Side-chain replacements in a nanobody designed against a bacterial Aha1-like domain

The target is a bacterial Activator of Hsp90 ATPase homologue 1/2-like C-terminal domain-containing protein: MNQNNEANKIATQVGECEIVITRVFDTPRDLVFDAWTKEENLSKWWGPLGFTMTSEKFDLKPGGTWQFIMHGPDGVDFPNTNVFVEVVQLERIVFKHTVFPHFLATAIFEDLDGKTKLTYRTVFEETTAVFDKVKTYAVPGAEQTMDRLEEHLASMSSQ

The starting binder is a 120-residue nanobody (VHH): EVQVVESGGGLVQPGGSLRLSCAASGFTSGQFILLMGWYRQAPGNQHERVAIIAFFGSESYPDSVKGRFTISRDNAKNTGYLQMNSLKSEDTAVYYCAASLNLFGPFSYWGQGTQVTVSS

This is the structural model for those sequences.
Amino acid sequence: MNQNNEANKIATQVGECEIVITRVFDTPRDLVFDAWTKEENLSKWWGPLGFTMTSEKFDLKPGGTWQFIMHGPDGVDFPNTNVFVEVVQLERIVFKHTVFPHFLATAIFEDLDGKTKLTYRTVFEETTAVFDKVKTYAVPGAEQTMDRLEEHLASMSSQ
Amino acid sequence: EVQVVESGGGLVQPGGSLRLSCAASGFTSGQFILLMGWYRQAPGNQHERVAIIAFFGSESYPDSVKGRFTISRDNAKNTGYLQMNSLKSEDTAVYYCAASLNLFGPFSYWGQGTQVTVSS
């Protein structure tokens, strides 16, 4: 639909209780998928600017639990838990975020002639009133997280 | 512009208690305090985190005050509180309220500080 032949456009859409981020990475799909599915890679990019992450448990299978701590600026720790719903090699990862804010996340990986189109959709399981507050930090946080993924992928290529 | 103002500091004997308050104001439409925190600084030291509370209730404390200090907030009044119990001489410091409208960067809004002195 939209004519954008030579741009790898970053797009963020905010709907009723959902956020959809689309990115095109100049990185093959298998490497982008590895960044999402290898615990040692996740710890290098997952989270907004100023955050670091340590995993306590990472069981990448349907029903498996990913328990981790987001270490925020100034030393604030936010314990987090995701439960994987679906893992389809090179195509899709689906998980539930089971602590506040509650959401179902879907990451879709598409090959674009050696590049990768990532669509990351989060559907919040919160009231509209709560989502209206959550989106004020979740939208920029998700965008920053995708920026860190891009930087991580670039660092992998230069190694 | 968002401003925060502390109150409740003073002189107290070891083992005593104090309750600090932090009143926030100056919001524009749609703004709210996502994180509210207390930091302290004794002479010659860097700021030390004392407590942080998120809008939705998550709390964080360093080991030095855990079990003795409790942070709370009244979201309707845009006011935070620090209940300090079992005070020790090493708790003597200027206590600063801090506030952030996001989770990502350092706290953007700082009060002028209130002195807490625990006499030995």

The site has a helical side, including target K133, Y137, P140 and G141, and a strand-and-loop stretch from P73 to F78. Other target loops contribute P48 and F100. Numbering is sequential along each chain and follows no antibody scheme.

In the starting design, binder F32 (CDR1) and F55 (CDR2) lie against target K133, while binder L34, F56 and L103, one from each CDR, gather around target Y137. F56 also meets target F100, and binder L35 and L103 share target F78. Binder F104 in CDR3 sits among target P48, Y137, P140 and G141. Binder I52 rests on target V76, and framework R49 hydrogen-bonds to the target backbone at D74 and G75.

All structures here are computed models, and the binding outcomes are predictions drawn from them, not measurements. Each mutant is made from the running best and compared with it, and its replacements carry forward only if it improves on that design.

1. S100L, in the binder's CDR3, is predicted to destabilize the complex. The serine has no consistent contact with the target, and the mutant cannot be placed reliably, so contacts do not explain the loss. A bulkier residue may disturb the loop's shape.

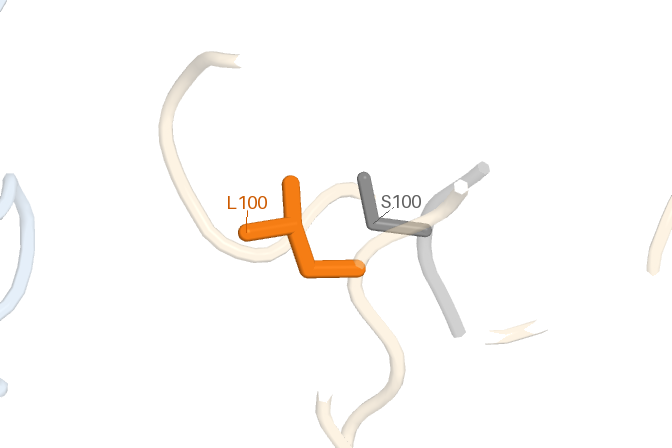
Binder S100L is shown with the old side chain gray and the new one orange; target residues, blue in the close-ups, are too distant to appear here. Dashes in these pictures mark polar contacts in a single prediction; some don't hold up in repeat predictions, and the text doesn't count them.

2. G105V, also in CDR3, is expected to hurt. The glycine only grazes target P73, and the valine mutant has no dependable modeled position. Branching close to the backbone may suit this part of the loop poorly.

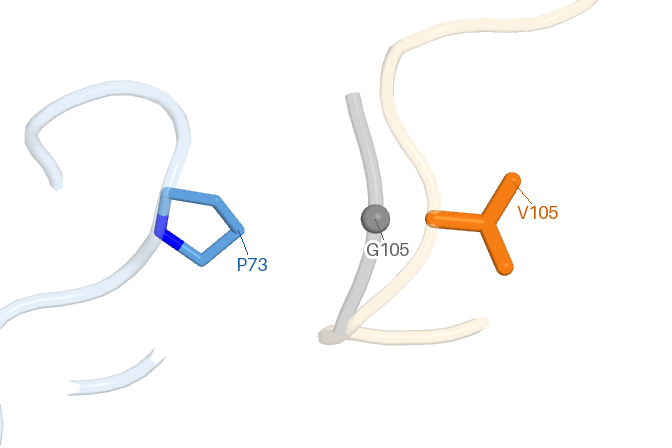
Binder G105V is shown beside target P73.

3. S60A in CDR2 and F104L in CDR3 are together predicted to be very harmful. S60 lightly touches target G75, V76 and D77, whereas F104 covers the largely nonpolar patch between target P48 and the helix. Leucine keeps the hydrophobic character but offers less surface. The mutant's placement is uncertain, and the loss cannot be assigned to either replacement.

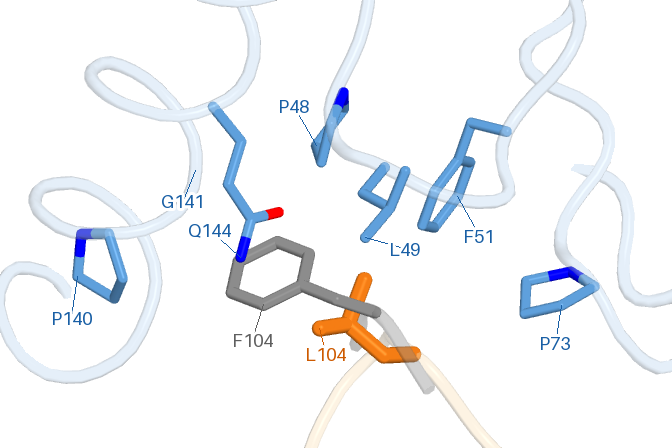
Binder F104L is shown among target residues including P48, F51, P140 and G141.

4. F56Y, F104L and P106R are predicted to destabilize the complex greatly. They add a hydroxyl to the ring against target F100 and Y137, shrink the side chain at the P48 patch, and put a long cation where proline skims target D74. Arginine could in principle pair with that aspartate, but no trustworthy arrangement emerges to support this. The three effects remain unseparated.

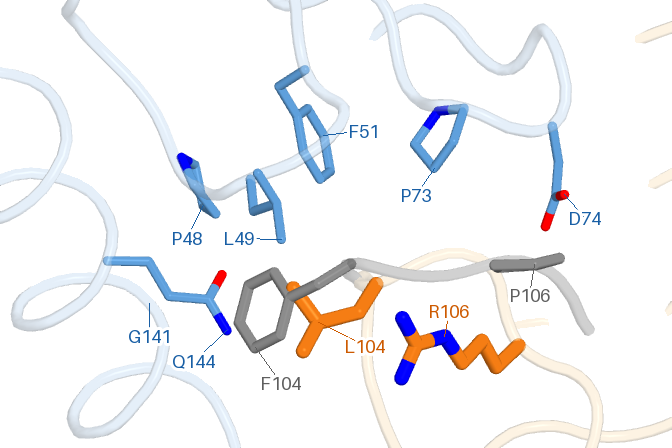
Binder F104L and P106R are shown with nearby target residues, including P48, P73, D74 and G141.

5. F56V alone is predicted to be harmful. The CDR2 phenylalanine lies against two target rings, F100 and Y137, and valine is probably too short to span them. This remains an inference, because the model does not settle where the mutant sits.

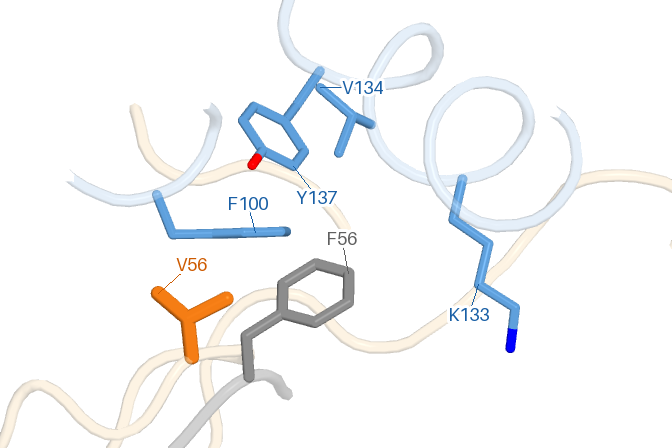
Binder F56V is shown with target F100, K133, V134 and Y137.

6. F55S is expected to hurt badly. F55 rests against target K133, whose long hydrocarbon stem can make a good partner for an aromatic face. A small polar serine plausibly gives up that packing, although its own contacts cannot be established. The starting design remains the running best.

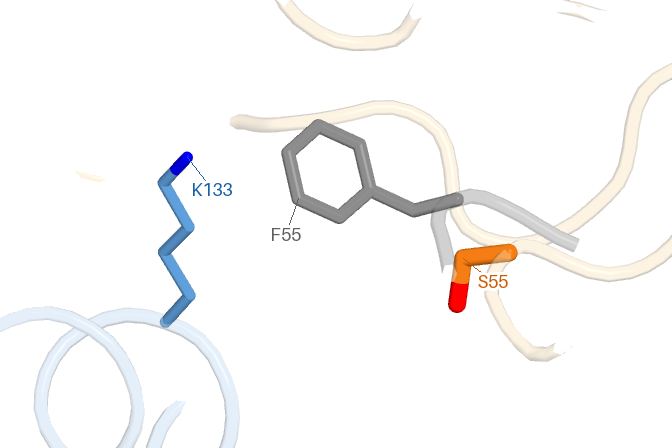
Binder F55S is shown next to target K133.

7. P106G in CDR3 is predicted to stabilize the complex and is carried forward. Where proline only brushes target D74, glycine hydrogen-bonds to it through the binder backbone. Glycine has the amide hydrogen that proline lacks, as well as more freedom to turn, which may explain the gain. Elsewhere, binder I52 gains contact with target D74 and binder S58 with target F78. The hydrogen bond to the backbone of target G75 passes from binder R49 to S60.

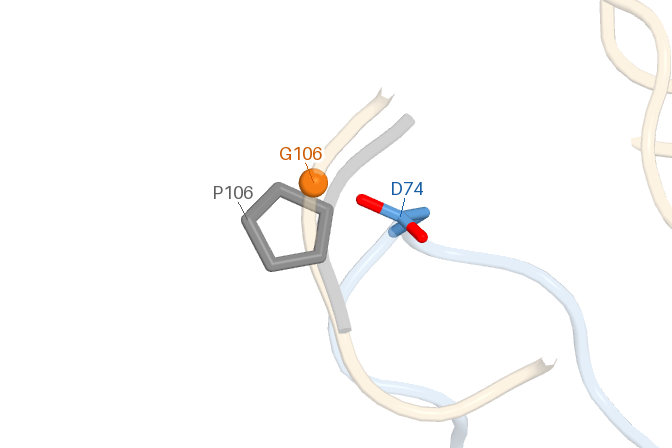
Binder P106G is shown beside target D74.

8. L34F and L103P together are predicted to be helpful, and both enter the running best. The larger F34 keeps the contact with target Y137 and also reaches target F78, joining two aromatic residues of the site. P103 meets target F51 and Y137, as L103 does in the preceding design. Added ring packing and a stiffer CDR3 are both plausible causes, but neither replacement is tested alone.

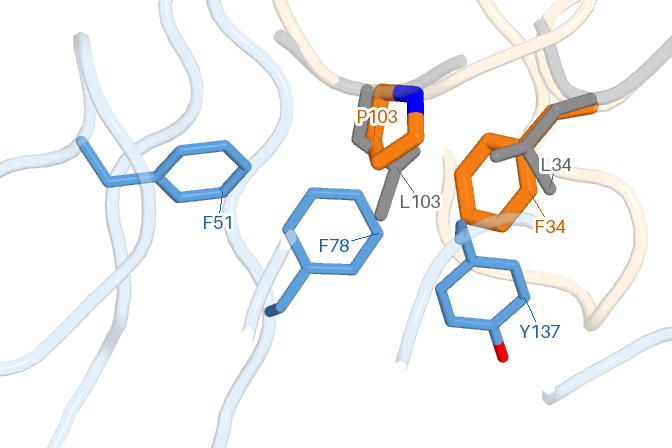
Binder L103P and L34F are shown with target F51, F78 and Y137.

9. For F55R, F56Y and F104L, the prediction is a strongly destabilized complex, and the set is dropped. Arginine replaces the ring against target K133 and could bring like charges together. The other replacements alter the side chains facing target F100, Y137 and the P48 patch. Repulsion is only one possible explanation, since the mutant's binding geometry is unresolved.

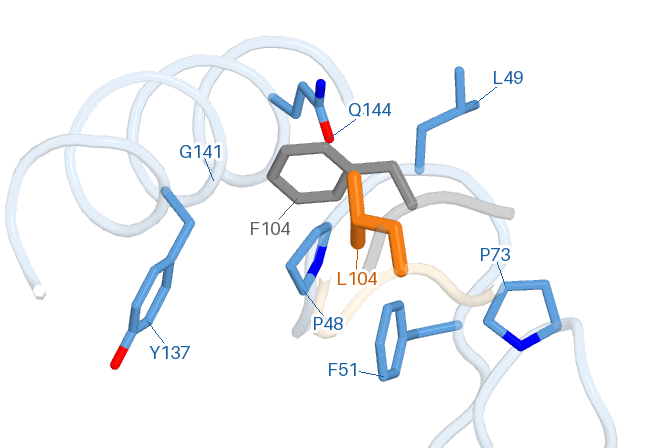
Binder F104L is shown among target residues including P48, F51, Y137 and G141.

10. F56Y, F104L and G105K are expected to help, and this mutant becomes the running best. L104 retains the phenylalanine's partners, target P48, Y137, P140 and G141. Y56 keeps target F100 but leaves Y137, and K105 only grazes target P73, where glycine grazed both P73 and D74. The binder also shifts: framework Y39 and R49 gain hydrogen bonds to the target backbone at D74 and G75, respectively, and binder F34 trades target F78 for K133. Contacts from binder F32 to target Y137 and from binder I52 to target D74 are lost. The benefit may come from this reseating. Mutant 9 shares F56Y and F104L, so the contrast points to keeping F55, adding K105, or both.

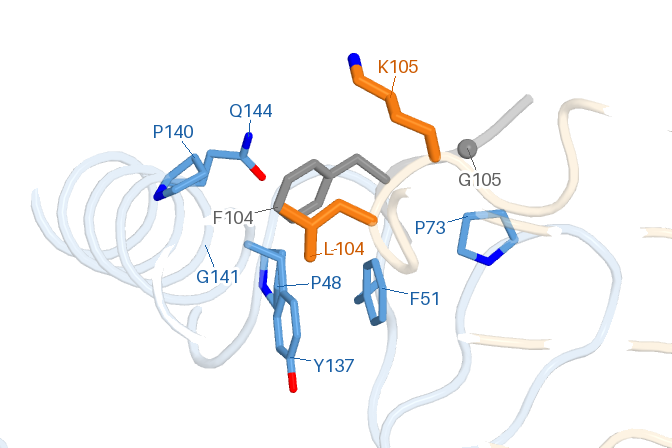
Binder F104L and G105K are shown with target residues including P48, P73, Y137 and P140.

11. F107H in CDR3 is predicted to be very harmful. F107 lies against target D74 and V76 and hydrogen-bonds to D74 through its own backbone, whereas histidine keeps only a faint contact with D74. The binder moves, with Y39 and R49 giving up their bonds to target D74 and G75 and meeting D77 instead. Binder I52 loses target V76, while L35 gains target F78. The larger, nonpolar phenyl ring appears to hold the binder in register along this stretch.

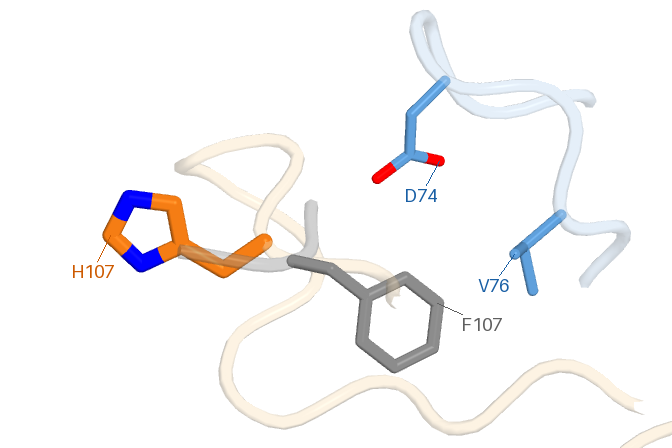
Binder F107H is shown with target D74 and V76.

12. Y56G with K105G is expected to hurt considerably. Without its ring, position 56 keeps only a trace of contact with target F100, and G105 has no persistent target partner. Binder F34 also loses target K133, although L35 gains target F78. Lost aromatic packing would agree with the F56V result, but removing the lysine may contribute as well.

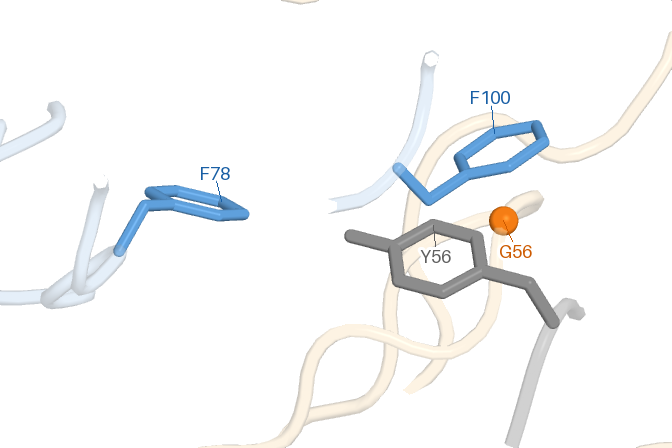
Binder Y56G is shown with target F78 and F100.

13. F55T, L104V and F107Y are predicted to destabilize the complex severely. In the running best, F55 lies against target F100, L104 covers the P48 patch, and F107 meets target D74 and V76. The replacements shorten the first two side chains and add a hydroxyl to the third. Any of these could spoil the fit, and the modeled complex is too uncertain to distinguish them.

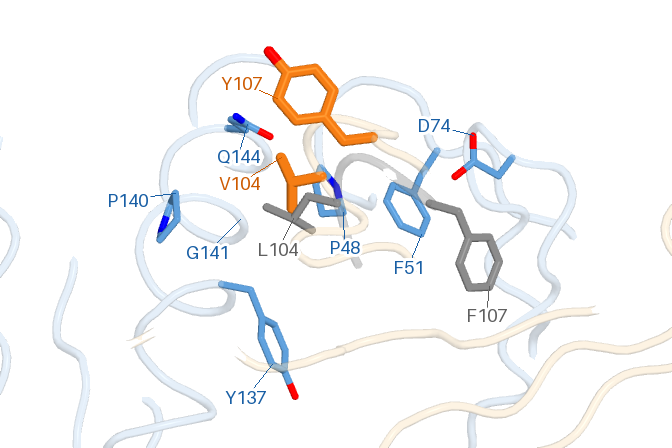
Binder L104V and F107Y are shown with target residues including P48, D74, Y137 and P140.

14. Combining L35I with G106E is predicted to do substantial harm. L35 has only glancing contact with target V76 and F78, as G106 now has with target P73 and D74. The mutant finds no convincing position. Glutamate may repel D74 or restrict a turn that glycine allows, though an effect of the branched isoleucine cannot be excluded.

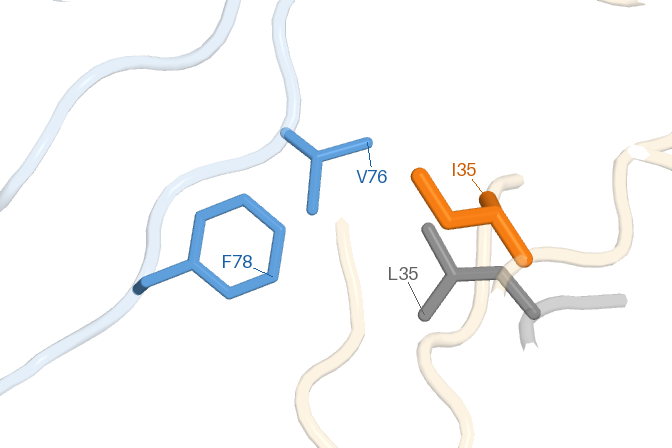
Binder L35I is shown beside target V76 and F78.

15. F55I with F107D is expected to hurt greatly. The pair removes the rings against target F100 and against D74 and V76, and the new contacts cannot be read reliably. Aspartate seems especially ill suited to position 107, since it offers V76 little nonpolar surface and puts a negative charge near D74. Its share of the loss is not isolated.

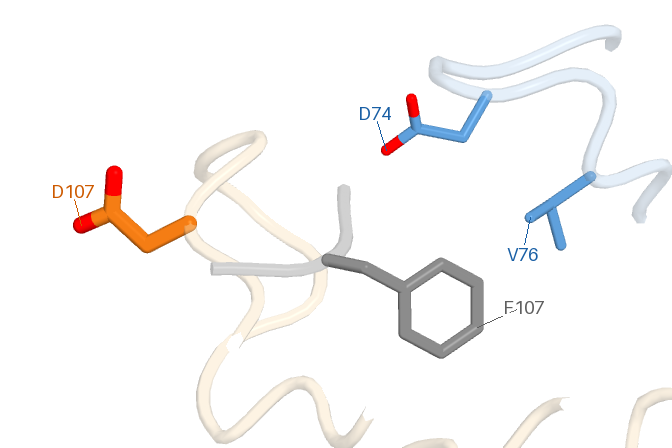
Binder F107D is shown with target D74 and V76, with the mutant laid onto the earlier design's pose.

16. F34E, Y56A and F107K together are predicted to be highly harmful. Aromatic side chains disappear from three parts of the interface, facing target K133 and Y137, target F100, and target D74 and V76. Glutamate near K133 and lysine near D74 look complementary in charge, but no credible bound arrangement results. Such pairing apparently does not make up for the lost rings.

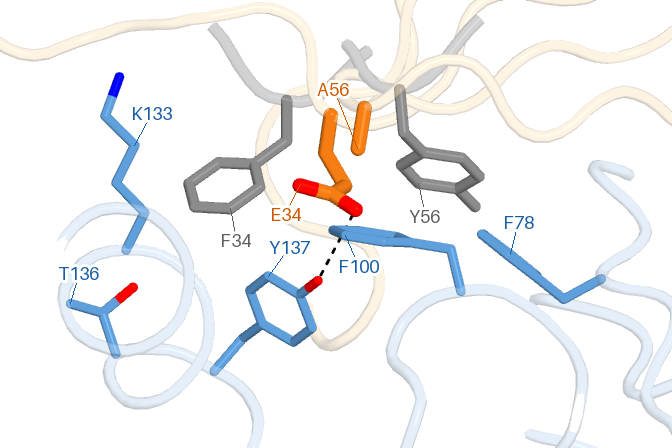
Binder F34E and Y56A are shown with target F78, F100, K133, T136 and Y137.

17. With F32Y and Y56R, a large destabilization is predicted. The ring against target K133 gains a hydroxyl, and the ring against target F100 gives way to a flexible, charged side chain. The mutant's orientation is in doubt. The outcome matches the other losses of an aromatic residue at position 56, but F32Y may also matter.

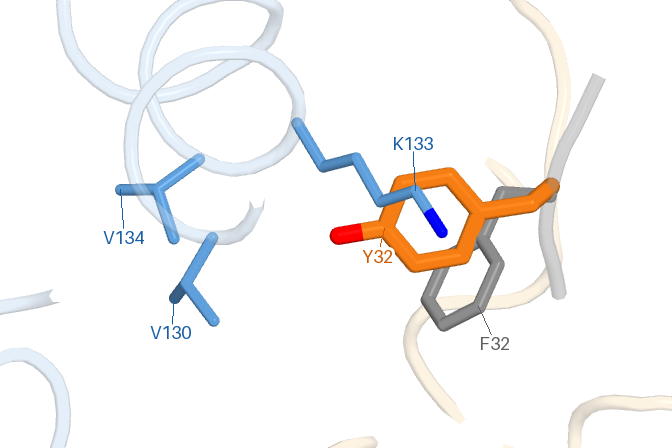
Binder F32Y is shown with target V130, K133 and V134.

18. F34I, F55Y and L104V are expected to hurt severely, leaving the running best unchanged. Isoleucine removes the ring against target K133 and Y137, tyrosine adds polarity beside target F100, and valine shortens the reach toward target P48 and the helix. No reliable complex is obtained. Both mutants containing L104V fare poorly, which suggests that valine is too short, although each carries other replacements.

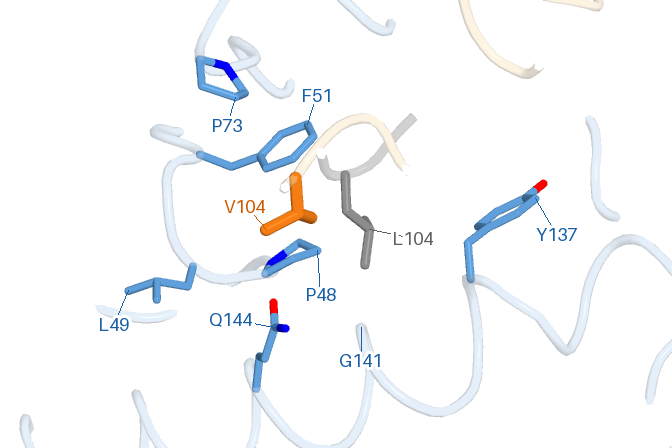
Binder L104V is shown among target residues including P48, F51, Y137 and G141.

The best design overall is mutant 10, which carries L34F, F56Y, L103P, F104L, G105K and P106G. It is predicted to form a far more favorable complex than the starting design, and its interface is modeled with confidence.

Its sequence is: EVQVVESGGGLVQPGGSLRLSCAASGFTSGQFIFLMGWYRQAPGNQHERVAIIAFYGSESYPDSVKGRFTISRDNAKNTGYLQMNSLKSEDTAVYYCAASLNPLKGFSYWGQGTQVTVSS

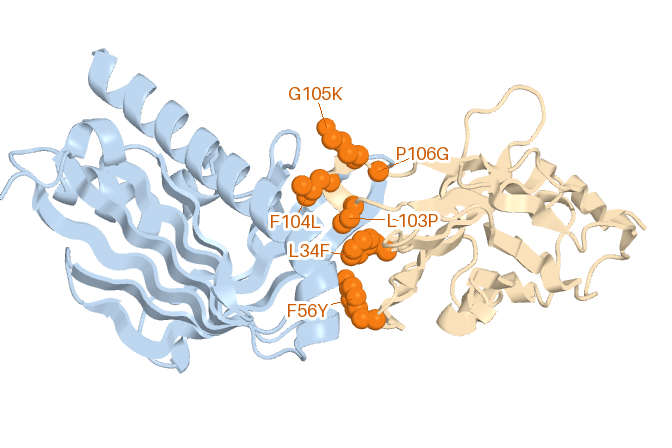
The whole final complex is shown with the target pale blue, the binder pale orange and the side chains that differ from the start as orange spheres.

Against this target, the predictions favor a broad aromatic and nonpolar binding face. Binder F32 and F34 cover target K133, F34 and P103 flank target Y137, and P103 also meets target F78. Binder F55 and Y56 share target F100. Position 55 does best as phenylalanine, while position 56 accepts phenylalanine or tyrosine. Position 104 calls for a sizeable hydrophobic side chain between target P48 and the helix at Y137, P140 and G141. Y56 and L104 are favored only in the combination that includes K105 and retains F55.

Along target D74 to V76, the predictions favor hydrogen bonds involving the backbone, supported by nonpolar packing. Framework Y39 and R49 and the backbone of F107 supply the bonds, while binder I52 and the F107 ring cover V76. Glycine is the preferred residue at binder position 106.

The clearest changes to avoid, each tested alone, are serine at binder position 55 and histidine at 107, followed by valine at 56 or 105 and leucine at 100. Combined replacements also argue, less directly, against valine at 104, acidic residues near target D74, and trading interface rings for charged side chains.